The chemical problem at this site is a β-strand whose backbone needs hydrogen-bond partners, surrounded by a mix of greasy and positively charged side chains. The target is a ribonuclease P protein component from the Parcubacteria group, and the binder is a nanobody. Every structure and effect below is a model's prediction, plausible but never checked by experiment.

Target: MAHSYSLSRGDFKEIEKARFRREHGKLFTLTHGALSAAVSGVKFSCVVSKKVSSKAVERNLIKRRCRAAVLERVPRARGSTALVFYAKKTALGATYAEIKHDIADLLEKSREN

Starting nanobody: QVKLQQSGGGLVQPGGSLRLSCAASESRFSNADVGWYRQAPGNQRELVATIDKDGNPTYADSVKGRFTISRDNAKNTVYLQMNNLEPGDTAVYYCNLISSLDSDWVQVYWGQGTQVTVSS

Modelled complex:
Amino acid sequence: MAHSYSLSRGDFKEIEKARFRREHGKLFTLTHGALSAAVSGVKFSCVVSKKVSSKAVERNLIKRRCRAAVLERVPRARGSTALVFYAKKTALGATYAEIKHDIADLLEKSREN
Amino acid sequence: QVKLQQSGGGLVQPGGSLRLSCAASESRFSNADVGWYRQAPGNQRELVATIDKDGNPTYADSVKGRFTISRDNAKNTVYLQMNNLEPGDTAVYYCNLISSLDSDWVQVYWGQGTQVTVSS
């Protein structure tokens, strides 16, 4: 029971299934949905693949900025909610203000659905 | 499973003070970051203050010098001391606990919220 809501390193496979909804932004794509866990809360991840940048330092900067932007506006969900933000190539070189704006728009769209 | 129990709050006159508490049921509280947020009627929720696992705080500009966040890891509790309260501080206040599950995931747990009303 407790393990059904605990995500592991490999849980990206569940999020990538078609039954989760997607919202498209200029810098990120958000995949989101409810998990079957009993714990109220939000799990989120910011994913920056090597397709965006081959340099780890650049990918980590995008991740840190994405995470900070999400935490400013992270929703208070009644159930267990998963949010995965996938960076697009356009996120490389984006300013923090641009990232914050894109993340805020995506979070607002996820509430409409 | 982590539960966050909030306490404190209530009605206070302008210039008054309140201390909010947020107690976690999880013994690994000391390795987590904690935040306070607020949401006034008709407004978006906003970040008020954070305190990281090492005790380093941050504050929104609107509360700097008036609010102090602190943590007591022995009691798994975070506090928000709110001084010189103004009517614009009226809101429901939420604490959260931010835990990194691994390098790819962040888990956020929320408290139930507590009302703060600043009115004469």
């Amino acid at each position: 029971m407790a393990h059904s809501y605990s995500l592991s390193r490999g849980d990206f496979k569940e999020i990538e299934k078609a039954r989760f909804r997607r919202e498209h932004g200029k810098l990120f794509t958000l995949t989101h949905g409810a998990l079957s866990a009993a714990v109220s809360g939000v799990k989120f991840s910011c994913v920056v693949s090597k397709k965006v940048s081959s340099k780890a330092v650049e990918r980590n900067l995008i991740k840190r900025r994405c995470r900070a932007a999400v935490l400013e506006r992270v929703p208070r969900a009644r159930g267990s909610t998963a949010l995965v933000f996938y960076a697009k190539k356009t996120a490389l070189g984006a300013t923090y203000a641009e990232i914050k704006h894109d993340i805020a728009d995506l979070l607002e769209k996820s509430r409409e659905n | 499973q982590v539960k966050l129990q909030q306490s404190g709050g209530g009605l206070v006159q302008p210039g008054g003070s309140l201390r909010l508490s947020c107690a976690a049921s999880e013994s690994r509280f000391s390795n987590a970051d904690v935040g306070w947020y607020r949401q006034a009627p008709g407004n978006q929720r906003e970040l008020v203050a954070t305190i990281d696992k090492d005790g380093n705080p941050t504050y929104a500009d609107s509360v700097k010098g008036r609010f102090t966040i602190s943590r007591d890891n022995a009691k798994n509790t975070v506090y928000l001391q709110m001084n010189n309260l103004e009517p614009g501080d009226t809101a429901v206040y939420y604490c959260n606990l931010i835990s990194s599950l691994d390098s790819d995931w962040v888990q956020v747990y929320w408290g139930q919220g507590t009302q703060v009303t600043v009115s004469s």

Numbering is sequential along each chain, not an antibody scheme. At the start, the binder's CDR3 pairs with that strand through the backbones of V106 and V108, while W105 nestles against target L7, F12 and V84. Each design is compared with the parent, meaning the best one so far.

Applied to the starting nanobody, V106→F favors binding in the model. This CDR3 residue keeps its backbone hydrogen bond with target F44 and still lies against target F44 and R67, but a flat ring probably covers an aromatic and an arginine better than valine can. Framework R45 also gains a hydrogen bond to the backbone of target E72. This becomes the parent.

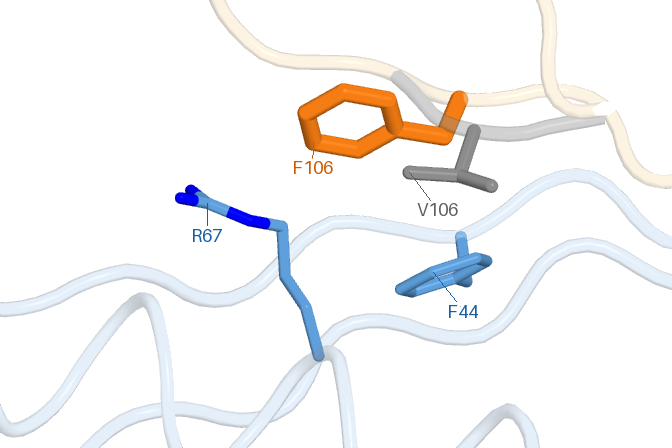
V106→F beside target F44 and R67, with the old side chain in gray, the new one in orange and target residues in blue. Here and below, any dashes link polar atoms that lie close in one sampled model; only those that persist from model to model count as bonds in the text.

When E26→D and F106→N are introduced together, predicted binding holds steady. Position 26, in CDR1, has no stable target contact either way. N106 keeps the strand pairing and adds hydrogen bonds to target R67 and the F44 backbone, which may make up for the missing ring. The parent stays.

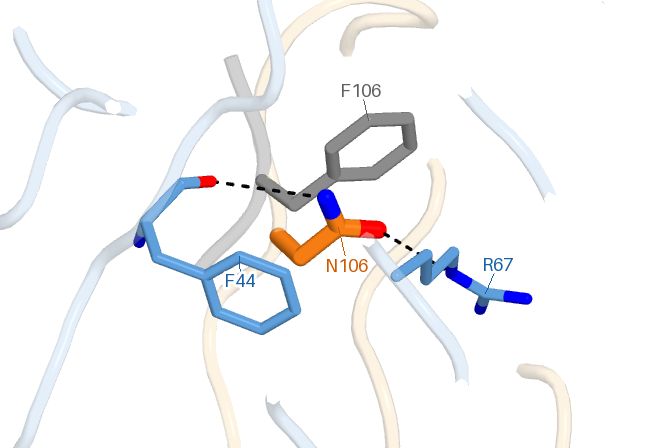
F106→N beside target F44 and R67.

It would seem that V108→Y leaves predicted affinity far lower. In the parent, this CDR3 valine pairs with the backbone of target V42 and tucks against target F44 and L71. The model cannot place the variant reliably, so I can only infer that tyrosine is too large for the space. V108 stays.

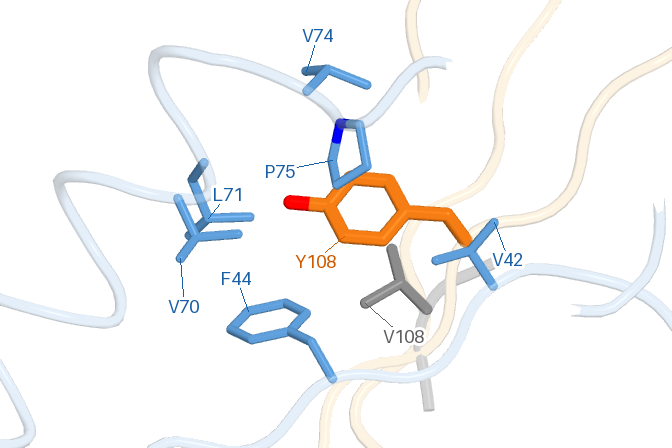
V108→Y among target V42, F44, V70, L71, V74 and P75.

The design with S99→Y and F106→D is expected to bind about as strongly as the parent. Neither residue at CDR3 position 99 holds a target contact. D106 keeps the backbone pairing and forms a salt bridge with target R67, so charge may stand in for aromatic surface. Neither change is kept.

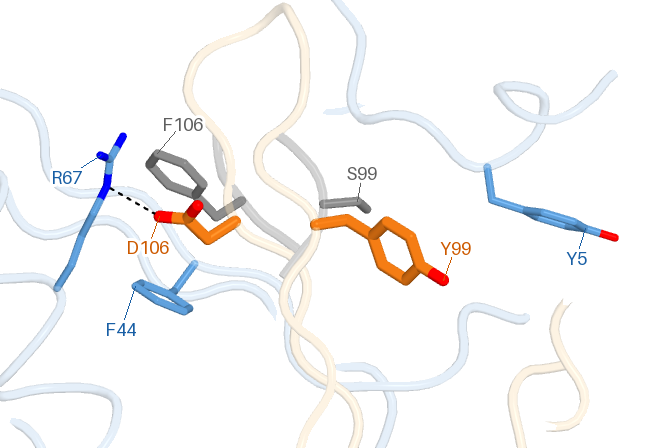
F106→D and S99→Y with target Y5, F44 and R67.

Applied to the parent, R28→G with I98→P is predicted to disfavor binding. CDR1 position 28 goes from grazing target S4 to grazing target Y5, and CDR3 position 98 still touches target L71. Binder Q1 and Q107 lose contact with target S40, though W105 and V108 gain contacts. Proline's missing amide hydrogen could disturb the base of CDR3, or glycine could loosen CDR1. Both are dropped.

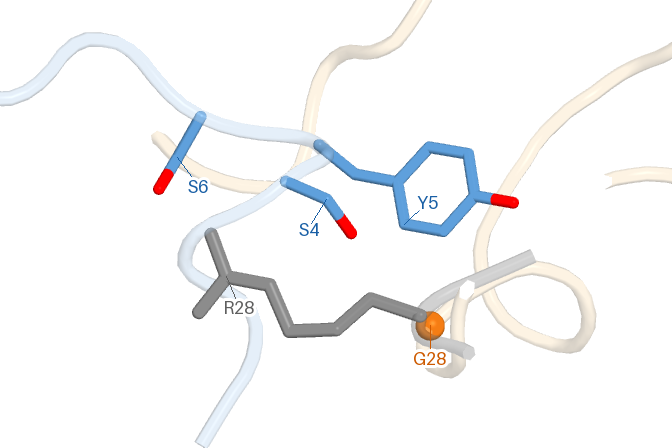
R28→G near target S4, Y5 and S6.

When E26→H goes in, computed binding is essentially unchanged. Histidine, like glutamate, finds no lasting partner on the target, so removing this charge seems to matter little. The parent stays.

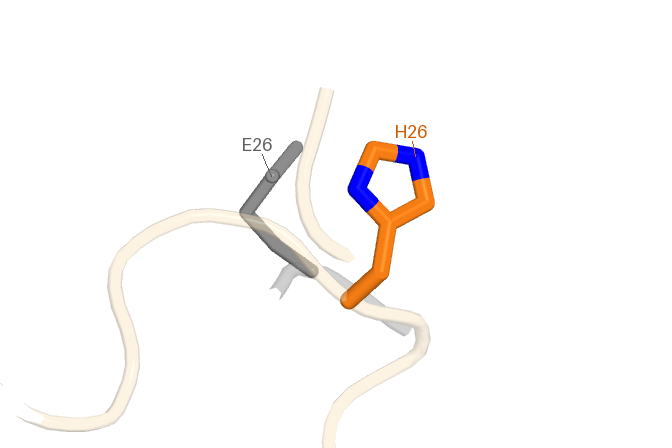
E26→H, with the old binder laid onto the new pose and no target residue close enough to draw.

It appears that R28→I with S103→G leaves modelled affinity higher. Where arginine only brushed target S4, I28 rests against target Y5, a suitable partner for a hydrophobic side chain. CDR3 position 103 skims target S45 before and after, and W105 picks up target L7. The Y5 contact is the tempting explanation, but glycine could also ease the loop's turn. Both are carried forward.

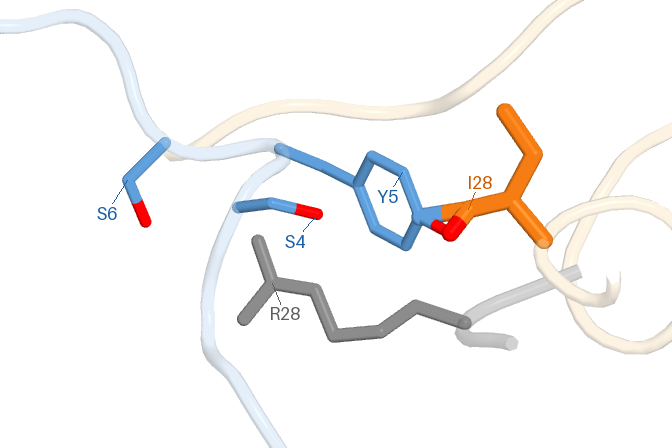
R28→I near target S4, Y5 and S6.

The F106→I variant is predicted to bind less strongly than the parent. It keeps the same backbone bond and the same neighbors, target F44 and R67, while binder L101 loses touch with target K43. Isoleucine, like valine, branches next to the backbone and probably fits this surface less well than a ring. F106 stays.

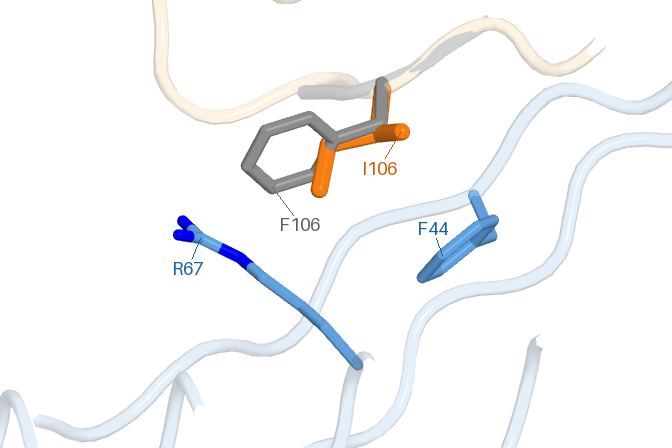
F106→I beside target F44 and R67.

Applied to the parent, S99→I favors binding in the model. Serine had no steady contact, and isoleucine only just reaches target Y5. Elsewhere, binder Q107 gains a hydrogen bond to target K43, and binder R45 a backbone hydrogen bond to target R73. With so little direct contact, the benefit may come from shaping CDR3. This is the new parent.

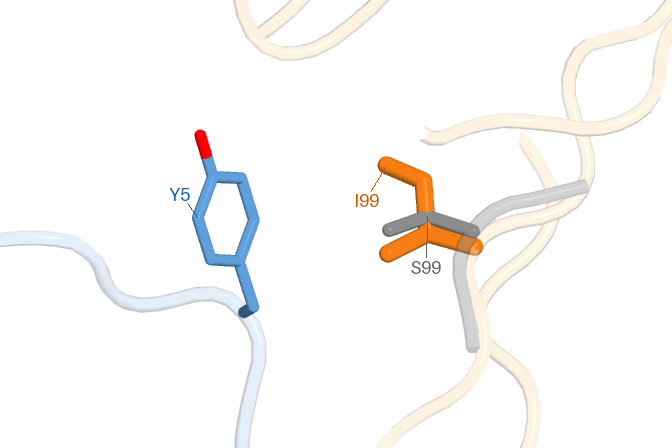
S99→I near target Y5.

When L101→I and D102→T are introduced into CDR3, predicted binding stays level. I101 keeps leucine's contacts with target Y5, L7 and K43 and adds target S6. T102 brushes target S6, L7 and F12, where aspartate had no firm contact. The extra touches bring no clear benefit, and the parent stays.

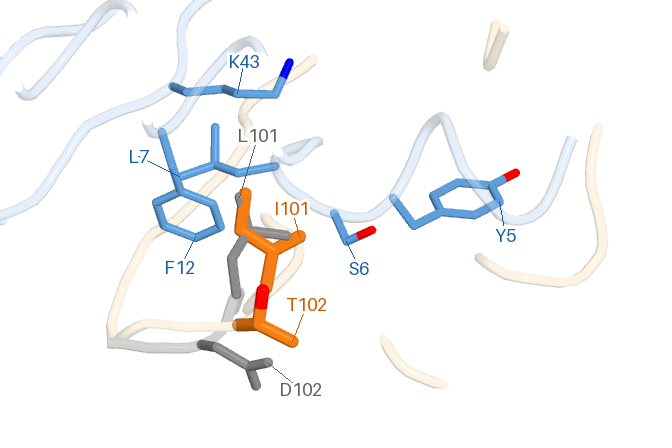
L101→I and D102→T with target Y5, S6, L7, F12 and K43.

It would seem that L101→V with F106→V leaves predicted affinity lower. The shorter V101 touches target S6 and L7 but no longer Y5 or K43, and the hydrogen bonds that arrived with I99 disappear. V106 keeps its neighbors, but valine has already fared worse than phenylalanine there, so V101 need not be to blame. Both are dropped.

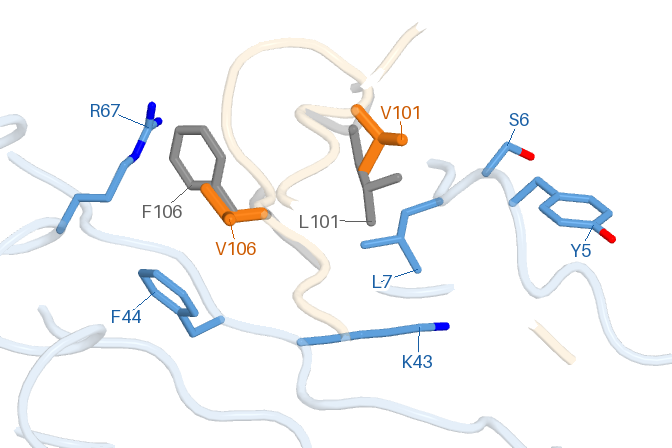
F106→V and L101→V with target Y5, S6, L7, K43, F44 and R67.

The Y109→P variant is expected to bind far less strongly than the parent. This CDR3 tyrosine lies against target S40, and the variant yields no trustworthy complex. Proline directly after V108 plausibly distorts the strand that pairs with the target, though losing the ring could also matter. Y109 stays.

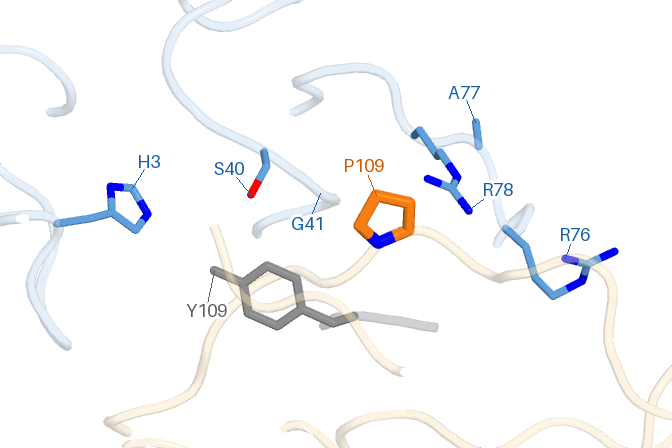
Y109→P laid onto the earlier design's pose, near target H3, S40, G41, R76, A77 and R78.

Applied to the parent, N31→I is computed to be binding-neutral. Neither side chain at this CDR1 position settles against the target, so the added hydrophobic surface apparently has nothing to cover. It is not kept.

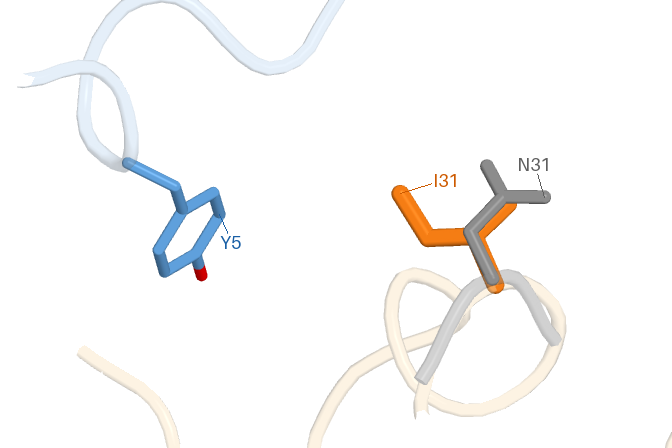
N31→I with target Y5.

When I98→L is introduced, predicted binding improves. Isoleucine touched target L71, whereas leucine reaches both L71 and F44, and binder Q107 gains a hydrogen bond to the backbone of target V42. The two side chains are isomers, so moving the branch outward probably just fits this hydrophobic patch better. This becomes the parent.

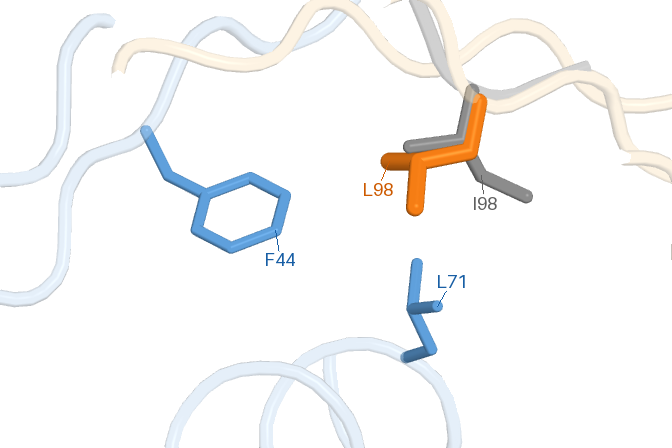
I98→L beside target F44 and L71.

It appears that D104→Y leaves modelled affinity where it was. This CDR3 position keeps its backbone hydrogen bond to target S45 but swaps a salt bridge with target K63 for contact with target S45 and V47. That looks like an even trade, and D104 stays.

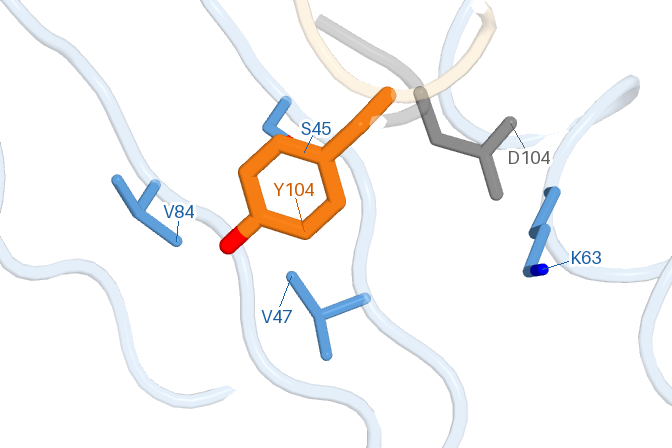
D104→Y among target S45, V47, K63 and V84.

The D102→P variant is predicted to bind about as strongly as the parent. In this parent, aspartate hydrogen-bonds to target S4 and S6. Proline instead leans on target F12, while binder W105 loses that contact and V108 loses target F44. Gains and losses may cancel, and the parent stays.

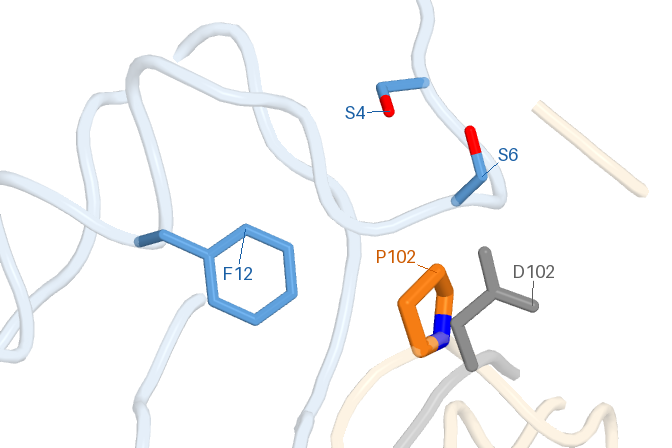
D102→P near target S4, S6 and F12.

Applied together, N31→I and D54→G are binding-neutral in the model. Position 31 gives up a glancing contact with target H3, and CDR2 position 54 has no steady contact before or after. Both seem peripheral, and neither is kept.

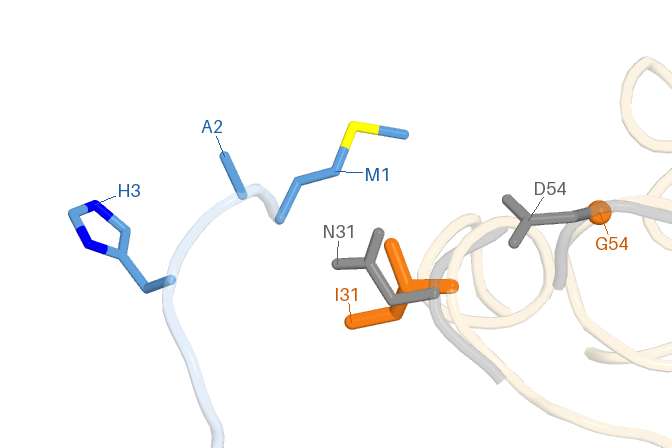
N31→I and D54→G with target M1, A2 and H3.

The best design overall carries R28→I, I98→L, S99→I, S103→G and V106→F. It has a confidently modelled interface and is predicted to bind far better than the starting nanobody.

Final nanobody: QVKLQQSGGGLVQPGGSLRLSCAASESIFSNADVGWYRQAPGNQRELVATIDKDGNPTYADSVKGRFTISRDNAKNTVYLQMNNLEPGDTAVYYCNLLISLDGDWFQVYWGQGTQVTVSS

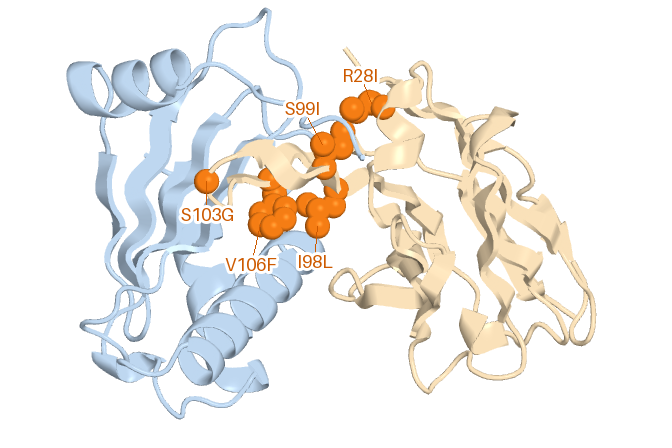
The whole final complex, with the target in pale blue, the binder in pale orange and the side chains that differ from the start as orange spheres.

The predictions favor a CDR3 that pairs with the target strand, using the backbones of binder 104, 106 and 108 against target S45, F44 and V42. Around target F44 and L71, they favor a compact valine at 108 and leucine at 98. At 106, facing target F44 and R67, phenylalanine beats valine and isoleucine, while asparagine and aspartate keep pace in designs that carry a second change.

Near target Y5, the favored binder has hydrophobic residues at 28, 99 and 101, although only I99 shows a benefit on its own. Binder W105, Q107 and the framework residues facing target L71 to R76 also carry the modelled interface, but are never varied. Positions 26, 31, 54, 102 and 104 tolerate the changes tried. The predictions argue most strongly against tyrosine at 108 and proline at 109, and also against combining glycine at 28 with proline at 98.